Fitting a minibinder to acetylxylan esterase 2

How does a small helical protein grip a surface where greasy side chains sit among polar groups and backbone, much of it on loops? It has to cover the hydrocarbon without stranding groups that need hydrogen bonds. That is the problem posed by this site on acetylxylan esterase 2 from Diaporthe. Every structure and binding outcome here is a computed prediction, not a measurement.

Here is the target, possibly one domain of the protein: MRPVALVLAAAGLTAAQTSSNCTDGLYMIVARATGEKPGTGRVGVVANNVSAAIPNSIIEPIVYPATFANYTVSEGDGVTAMTAAIKDRVAACPEGKIALLGYSQGAQVSADTLCGRDDGTGTAFSDTPELGAEYEQNIVAVIMFGDPSHSVNASFNQGNSTRNGIFARNNVTACEPYTNKMRSWCDANDLYCDSGNSSRVHGSYFNNTAYLADASSFIVSQFNQVDAGAKNDNSSSNSTDTSTSSGDSFTAGMGRFQVLSAAFGTACGSLLFLLL

And here is our 93-residue starting minibinder: EEEEERQEKIDKIKALFMRVNYKLMKKDPETGATLEETDLFFEFIMKMVRSGEFDPDETIELLEKMLKMDLKELAKVFKKAIKAIKKYIKENE

In silico complex, binder last:
């Protein structure tokens, strides 16, 4: 066949042959965060825990840029890769069970893949249709951490966030087929999913052993469920934890600053004036 | 601790840039930015902030103001900034 085109095709063939092996375990498709090395990234710890609990599971990290620069193109490439991974797996294994795991950019990739994205005319994110209904039975669990598209109105929200993400999803109803299969962790003041000020909060989810345990247990529970579902299950796992918004005053900073502010084109746009 | 506070501001600048880039990357040929232009803007701003030539708080304030502009105004401001950046780079080679 093509055993010879070996370096690329063998890697691809090996991955495809592994992916086409219809085991009775869980097929986990993992989308890493911006700037993480190729592979599963930090969310991979959940995938590893689940794989230890469910024999014969497979972990497939998607291959996409995961870059900060040209974020909307990189995210769109992620959606394409995740969609292809789902479709290829279902084509090879029509009864296979799939979970999606995403962190940060990879969380948005996961949400956009399932729920689609259409922000109207002229949006920078790729117009993405909802994942077709024929894949619903195969998707058993979706977990997300620090999702920039986080919406406060989503029934699958976990954590103590009270604000929309910086790229909040305007059509949460599109997620409805999957709401009882999704969990999305976002904590107050997260720089991206809560439109906050703290990158430390954004990086903290994988130090939270309760969150990791909850995510792992959720995936295992969903894998073991008989078909849970009428599509009309409203997920009641929405914990509307009274927002303990960490209301940190972000403006304690004085703003009294260096010589640059003294330059006095220092009205709004002072940097532009200096550049221009 | 001050280093951590500075890093948090740098991270905020990156997040604000992502939002500005999202707004600029429209499919409208009159107001849209190219990938090359948004890359140049980001790399230059980050270089200048990291070197200390641009004050992080002023940079945050600038980006926040850019987010509040309507798209036509933002596009004009952005194109002027790109021209100025290219001129600065050429003159400092």
């Amino acid at each position: 066949m093509r055993p010879v085109a070996l370096v690329l095709a063998a890697a691809g063939l090996t991955a495809a042959q592994t992916s086409s092996n219809c085991t009775d375990g869980l097929y986990m498709i993992v989308a890493r965060a911006t700037g993480e090395k190729p592979g599963t990234g930090r969310v991979g710890v959940v995938a590893n825990n689940v794989s230890a609990a469910i024999p014969n599971s497979i972990i497939e990290p998607i291959v996409y840029p995961a870059t900060f620069a040209n974020y909307t193109v990189s995210e769109g490439d992620g959606v394409t890769a995740m969609t292809a991974a789902i479709k290829d797996r279902v084509a090879a294994c029509p009864e296979g069970k799939i979970a999606l795991l995403g962190y940060s950019q990879g969380a948005q990739v996961s949400a956009d893949t399932l729920c689609g994205r259409d922000d109207g005319t002229g949006t920078a994110f790729s117009d993405t249709p909802e994942l077709g209904a024929e894949y619903e039975q195969n998707i058993v669990a979706v977990i997300m951490f620090g999702d920039p598209s986080h919406s406060v109105n989503a029934s699958f929200n976990q954590g103590n966030s009270t604000r929309n993400g910086i790229f909040a999803r305007n059509n949460v109803t599109a997620c409805e087929p999957y709401t009882n299969k999704m969990r999305s962790w976002c904590d107050a003041n997260d720089l991206y999913c809560d439109s906050g000020n703290s990158s430390r909060v954004h990086g903290s989810y994988f130090n939270n052993t309760a969150y990791l345990a909850d995510a792992s247990s959720f995936i295992v529970s969903q894998f073991n469920q008989v078909d849970a579902g009428a599509k009309n299950d409203n997920s009641s796992s929405n914990s509307t934890d009274t927002s303990t918004s960490s209301g940190d005053s972000f403006t304690a900073g004085m703003g009294r600053f260096q010589v640059l502010s003294a330059a006095f084109g220092t009205a709004c746009g002072s940097l532009l004036f200096l550049l221009l | 601790e001050e280093e951590e506070e500075r890093q948090e501001k740098i991270d905020k600048i990156k997040a604000l840039f992502m939002r500005v880039n999202y707004k600029l990357m429209k499919k409208d040929p009159e107001t849209g930015a190219t990938l090359e232009e948004t890359d140049l803007f980001f790399e230059f701003i980050m270089k200048m902030v990291r070197s200390g030539e641009f004050d992080p708080d002023e940079t945050i304030e600038l980006l926040e103001k850019m987010l509040k502009m309507d798209l036509k105004e933002l596009a004009k401001v952005f194109k002027k900034a790109i021209k100025a950046i290219k001129k600065y780079i050429k003159e400092n080679e």

The binder's first helix lays A15, M18 and Y22 across a hydrophobic patch that includes the target's F68, F167 and Y192. Its second helix meets target F68 and N70, while a loop and the third helix reach target L271. We compare each variant with the best so far, the working design.

We begin with F54W, in that binder loop, which is thought to leave the binder about as able to bind. The larger ring rests against target L272 instead of L271, and as the pose shifts, binder T59 and L62 also leave L271. This looks like an even trade, so we keep the starting design.

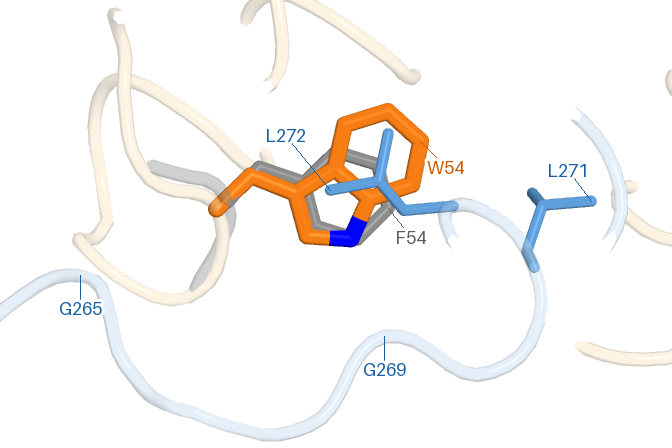
F54W near target L271 and L272, with the old binder laid onto the new pose, the old side chain gray, the new one orange and target residues blue. Each close-up shows one of several predicted models, with close polar atoms joined by dashes; only those that persist from model to model count as bonds in the text.

M18L, in the first helix, is a keeper, predicted to bind better. Methionine touches target F68, Y71, F167 and Y192; leucine keeps them all and adds I166. Its branched shape may suit this largely aromatic patch, though the pose also moves, bringing binder A84 and I85 against target F273 and L274. M18L enters the working design.

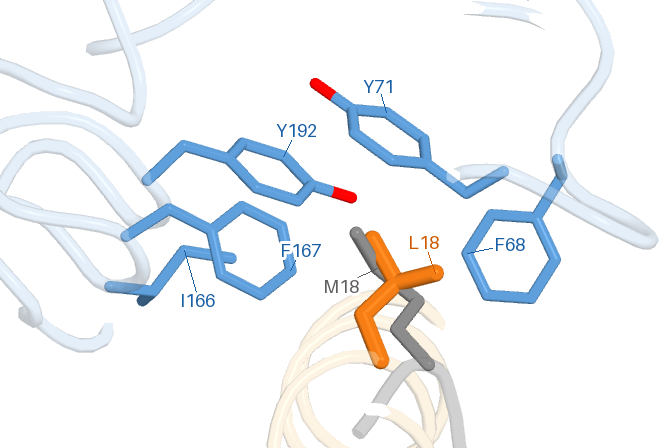
M18L among target F68, Y71, I166, F167 and Y192.

With K14M, a turn earlier, the binder likely ranks alongside the working design. Both side chains lie against target F68, and methionine also reaches F250, while contacts with target L191 and F273 slip elsewhere. Lysine's hydrocarbon stem may be all that F68 needs, and we keep it.

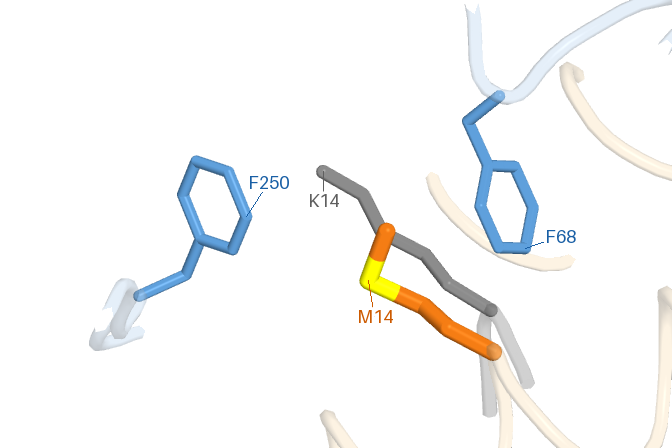
K14M beside target F68 and F250.

With K14M/E53K, the predicted association seems to hold. Binder M14 again meets target F68, and loop position 53 only grazes the region around target C268 with either charge. Neither replacement is kept.

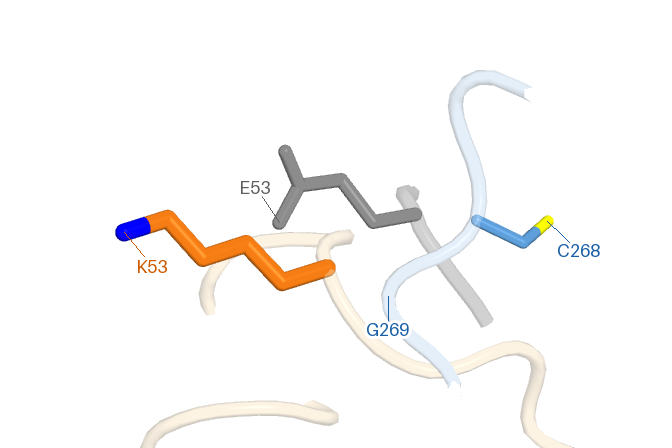
E53K near target C268 and G269.

K23L, in the first helix, is expected to leave binding much as it was. Neither lysine nor leucine makes a lasting target contact, so the added hydrocarbon apparently has nothing to cover. Lysine stays.

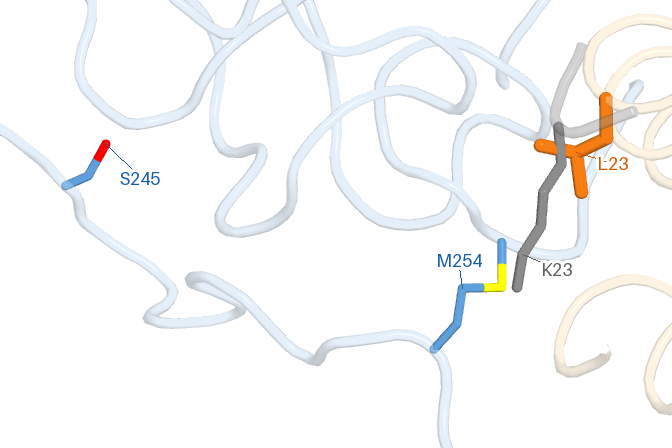
K23L with target S245 and M254.

E53K/E91K brings no real gain or loss in predicted binding. Binder position 53 still just brushes target C268, and position 91, in the fourth helix, has no settled partner before or after. We leave both charge reversals behind.

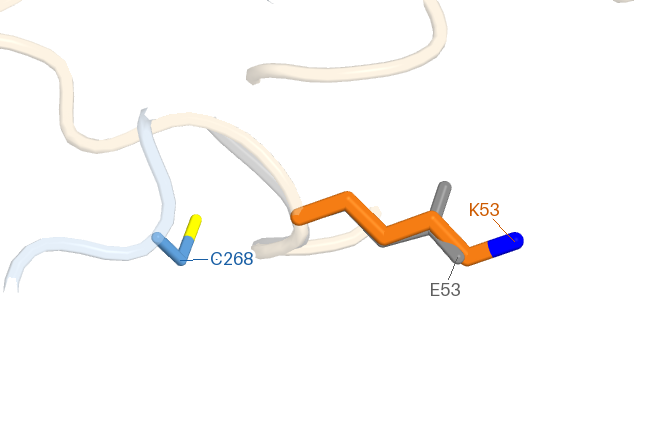
E53K near target C268, with the old binder laid onto the new pose.

With M25Q, late in the first helix, the binder likely ranks level with the working design. Methionine skims target T121, and glutamine skims T72. Such marginal contact may explain why polarity matters little, and we retain methionine.

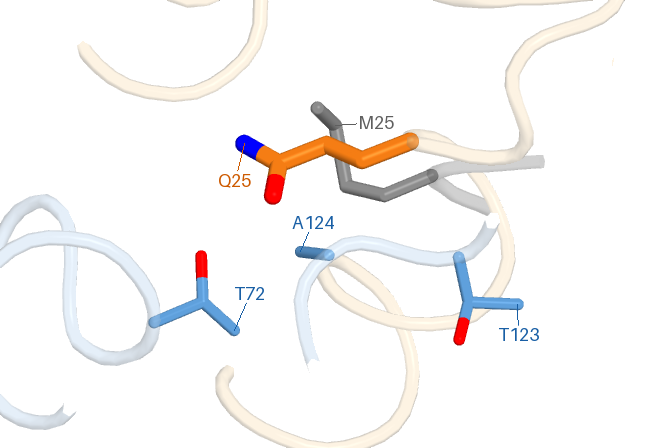
M25Q with target T72, T123 and A124.

With I85V, in the fourth helix, the modelled association seems steady. The shorter side chain gives up isoleucine's contact with target L274, which suggests that contact is dispensable. The working design still carries only M18L.

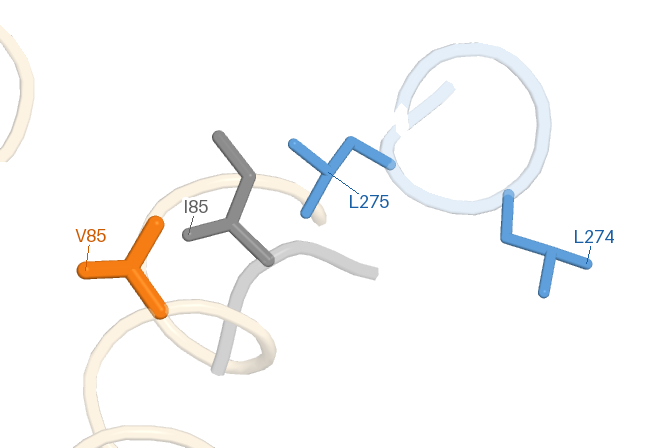
I85V with target L274 and L275.

E8W, early in the first helix, is predicted to leave the binder less able to bind. Glutamate hydrogen-bonds to target S199 and to the backbone of S199 and R200, whereas tryptophan merely brushes N197 and S198. A bulky ring cannot accept hydrogen bonds as a carboxylate does, a plausible cost, although contacts elsewhere go too. We drop it.

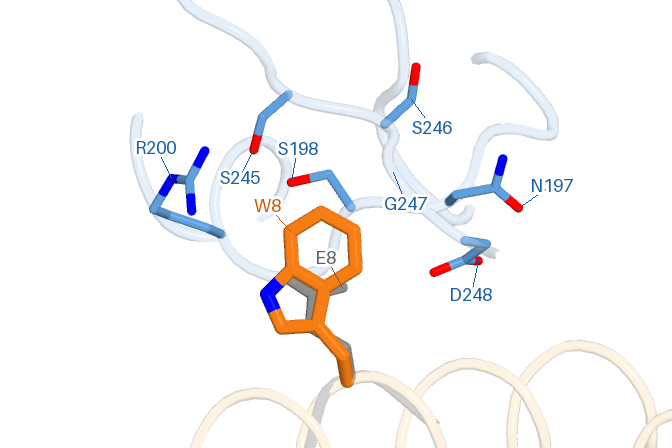
E8W near target N197, S198 and R200, with the old binder laid onto the new pose.

D28R/D39N is one to keep, with better predicted binding. In the second helix, aspartate 39 hardly reaches target N70, but asparagine, whose amide can both donate and accept, hydrogen-bonds to it. In the first helix, arginine 28 grazes target G122, where aspartate had no stable contact. Binder Y22 also gains a hydrogen bond to target R117. We cannot divide the credit, and both replacements go forward.

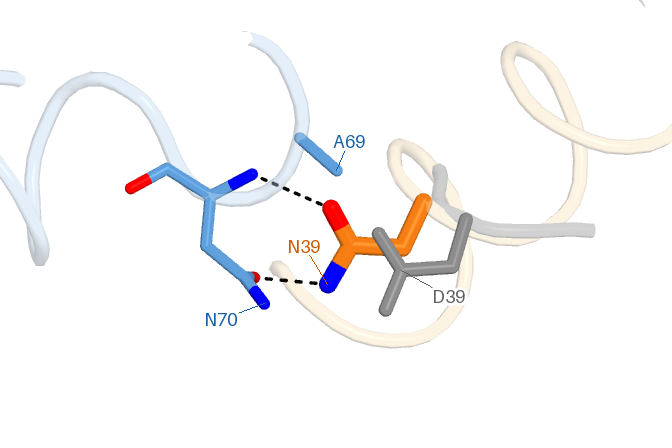
D39N beside target A69 and N70.

With E58V, in the third helix, the binder likely ranks beside this new working design. Valine finds target F257, where glutamate had no regular partner. The contacts don't explain why that brings no benefit, and glutamate stays.

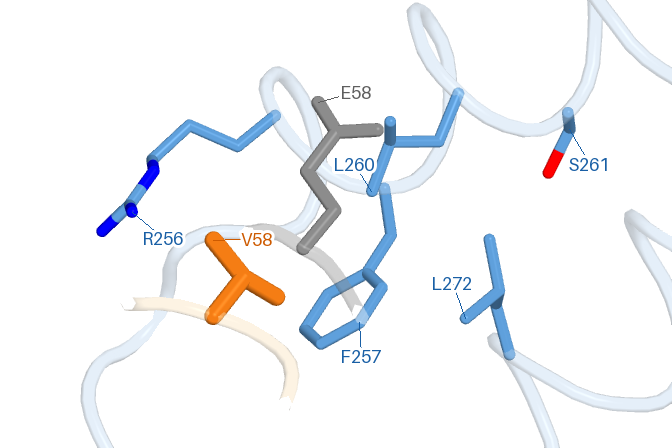
E58V with target R256, F257 and L260.

With F42Q, in the second helix, the predicted association seems to improve. Phenylalanine leans on target F68; glutamine does too, and also hydrogen-bonds to its backbone. We can infer that this loop suits a partner for both its ring and its main chain. Meanwhile, binder R28 bonds to the backbone of target G122 and binder E43 meets target A69, though binder E8 loses hydrogen bonds. We carry F42Q forward.

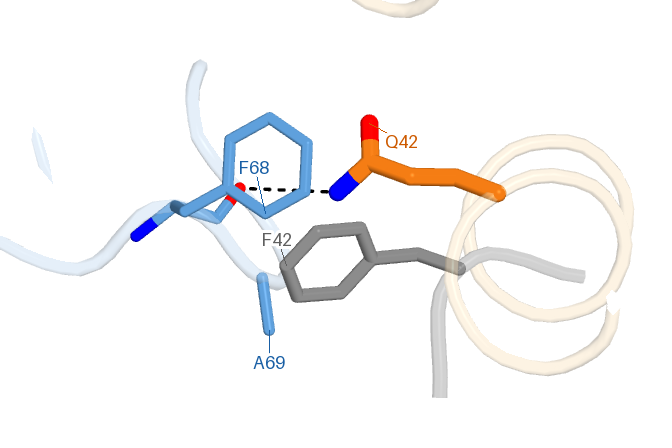
F42Q beside target F68 and A69.

F17L, in the first helix, is expected to leave the binder about as capable of binding. Leucine sits more fully against target F68 than phenylalanine did, but binder L18 loses target F167. Those changes may cancel, and we keep phenylalanine.

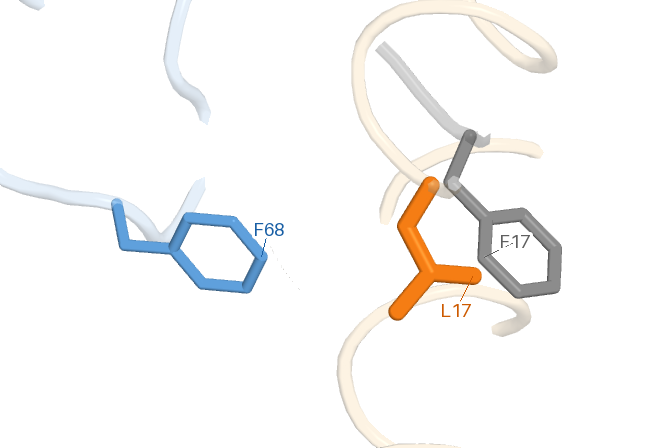
F17L beside target F68.

E53T/E58Y comes out about even in computed binding. Binder position 53 stays peripheral. At 58, glutamate only skimmed target R256, while tyrosine lies against L272 and L275 and hydrogen-bonds to the L272 backbone. Again, extra contact here brings no evident advantage, so neither replacement stays.

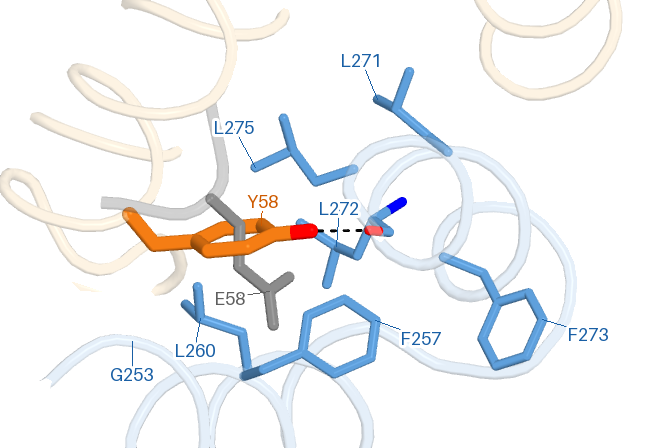
E58Y with target residues including L272 and L275.

With F54Y, the binder likely ranks on a par with the working design. Phenylalanine in this loop now touches target C268, L271 and L274, while tyrosine retains only L271. The exact seating of the ring appears negotiable, and we stay with phenylalanine.

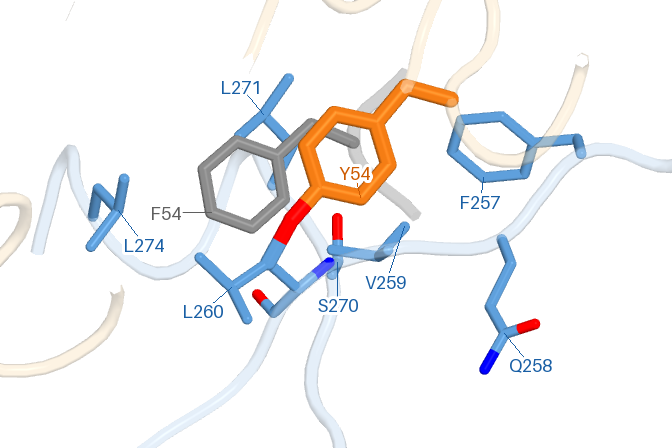
F54Y near target S270, L271 and L274.

With E43W/F54W, the modelled association seems to deteriorate. Tryptophan 54 remains engaged, touching target C268, L271 and L272 and bonding to the C268 backbone. But position 43 loses target A69, binder N39 loses its hold on target N70, and binder L18 leaves target F167. Since F54W alone was neutral, we might suspect E43W, but that was on a different background, so the blame is uncertain. We drop both.

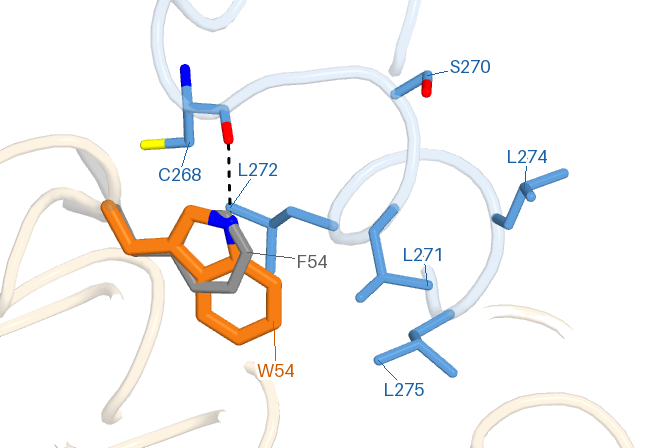
F54W among target C268, L271 and L272.

A81L, in the fourth helix, is predicted to leave binding about the same. Alanine already touches target L275, and leucine's extra bulk finds no further partner. Alanine stays.

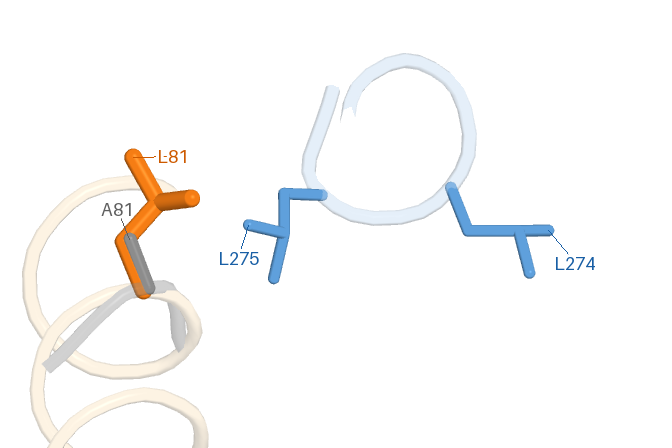
A81L beside target L274 and L275.

The best design overall, then, carries M18L/D28R/D39N/F42Q. It ranks far above the start in predicted binding, and its interface is modelled with confidence.

Here is its sequence: EEEEERQEKIDKIKALFLRVNYKLMKKRPETGATLEETNLFQEFIMKMVRSGEFDPDETIELLEKMLKMDLKELAKVFKKAIKAIKKYIKENE

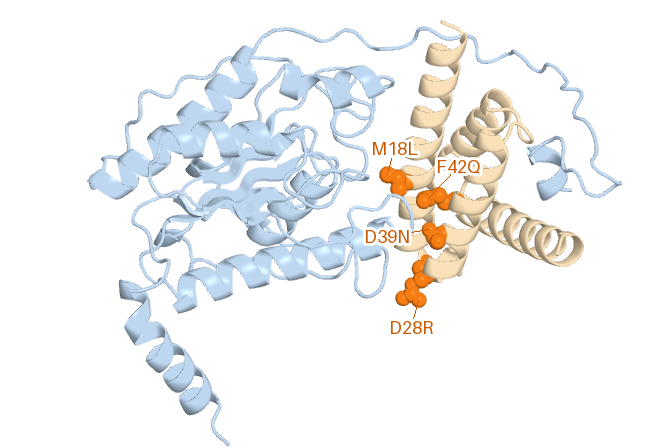
The final complex, with the target pale blue, the binder pale orange and side chains that differ from the start as orange spheres.

So what does this target want? The pose shifts in every variant, so our reasons remain inferences. The predictions favor a first helix with leucine at 18 in the target's aromatic patch, flanked by A15 against target L191 and Y192, and by Y22, which combines ring contacts with hydrogen bonds to target R117 and D119. Binder D11 and K12 add bonds to target S199 and N197.

Around that core, they favor polar side chains that reach the target's loop backbone: glutamine at 42 for F68 and, tested only as a pair, asparagine at 39 for N70 and arginine at 28 for G122. An aromatic ring at binder position 54 covers the region around target L271, where extra hydrophobic contact earns no clear reward. They give no reason to reverse charges on the fringe, and they argue against tryptophan at binder position 8, or at 43 and 54 together.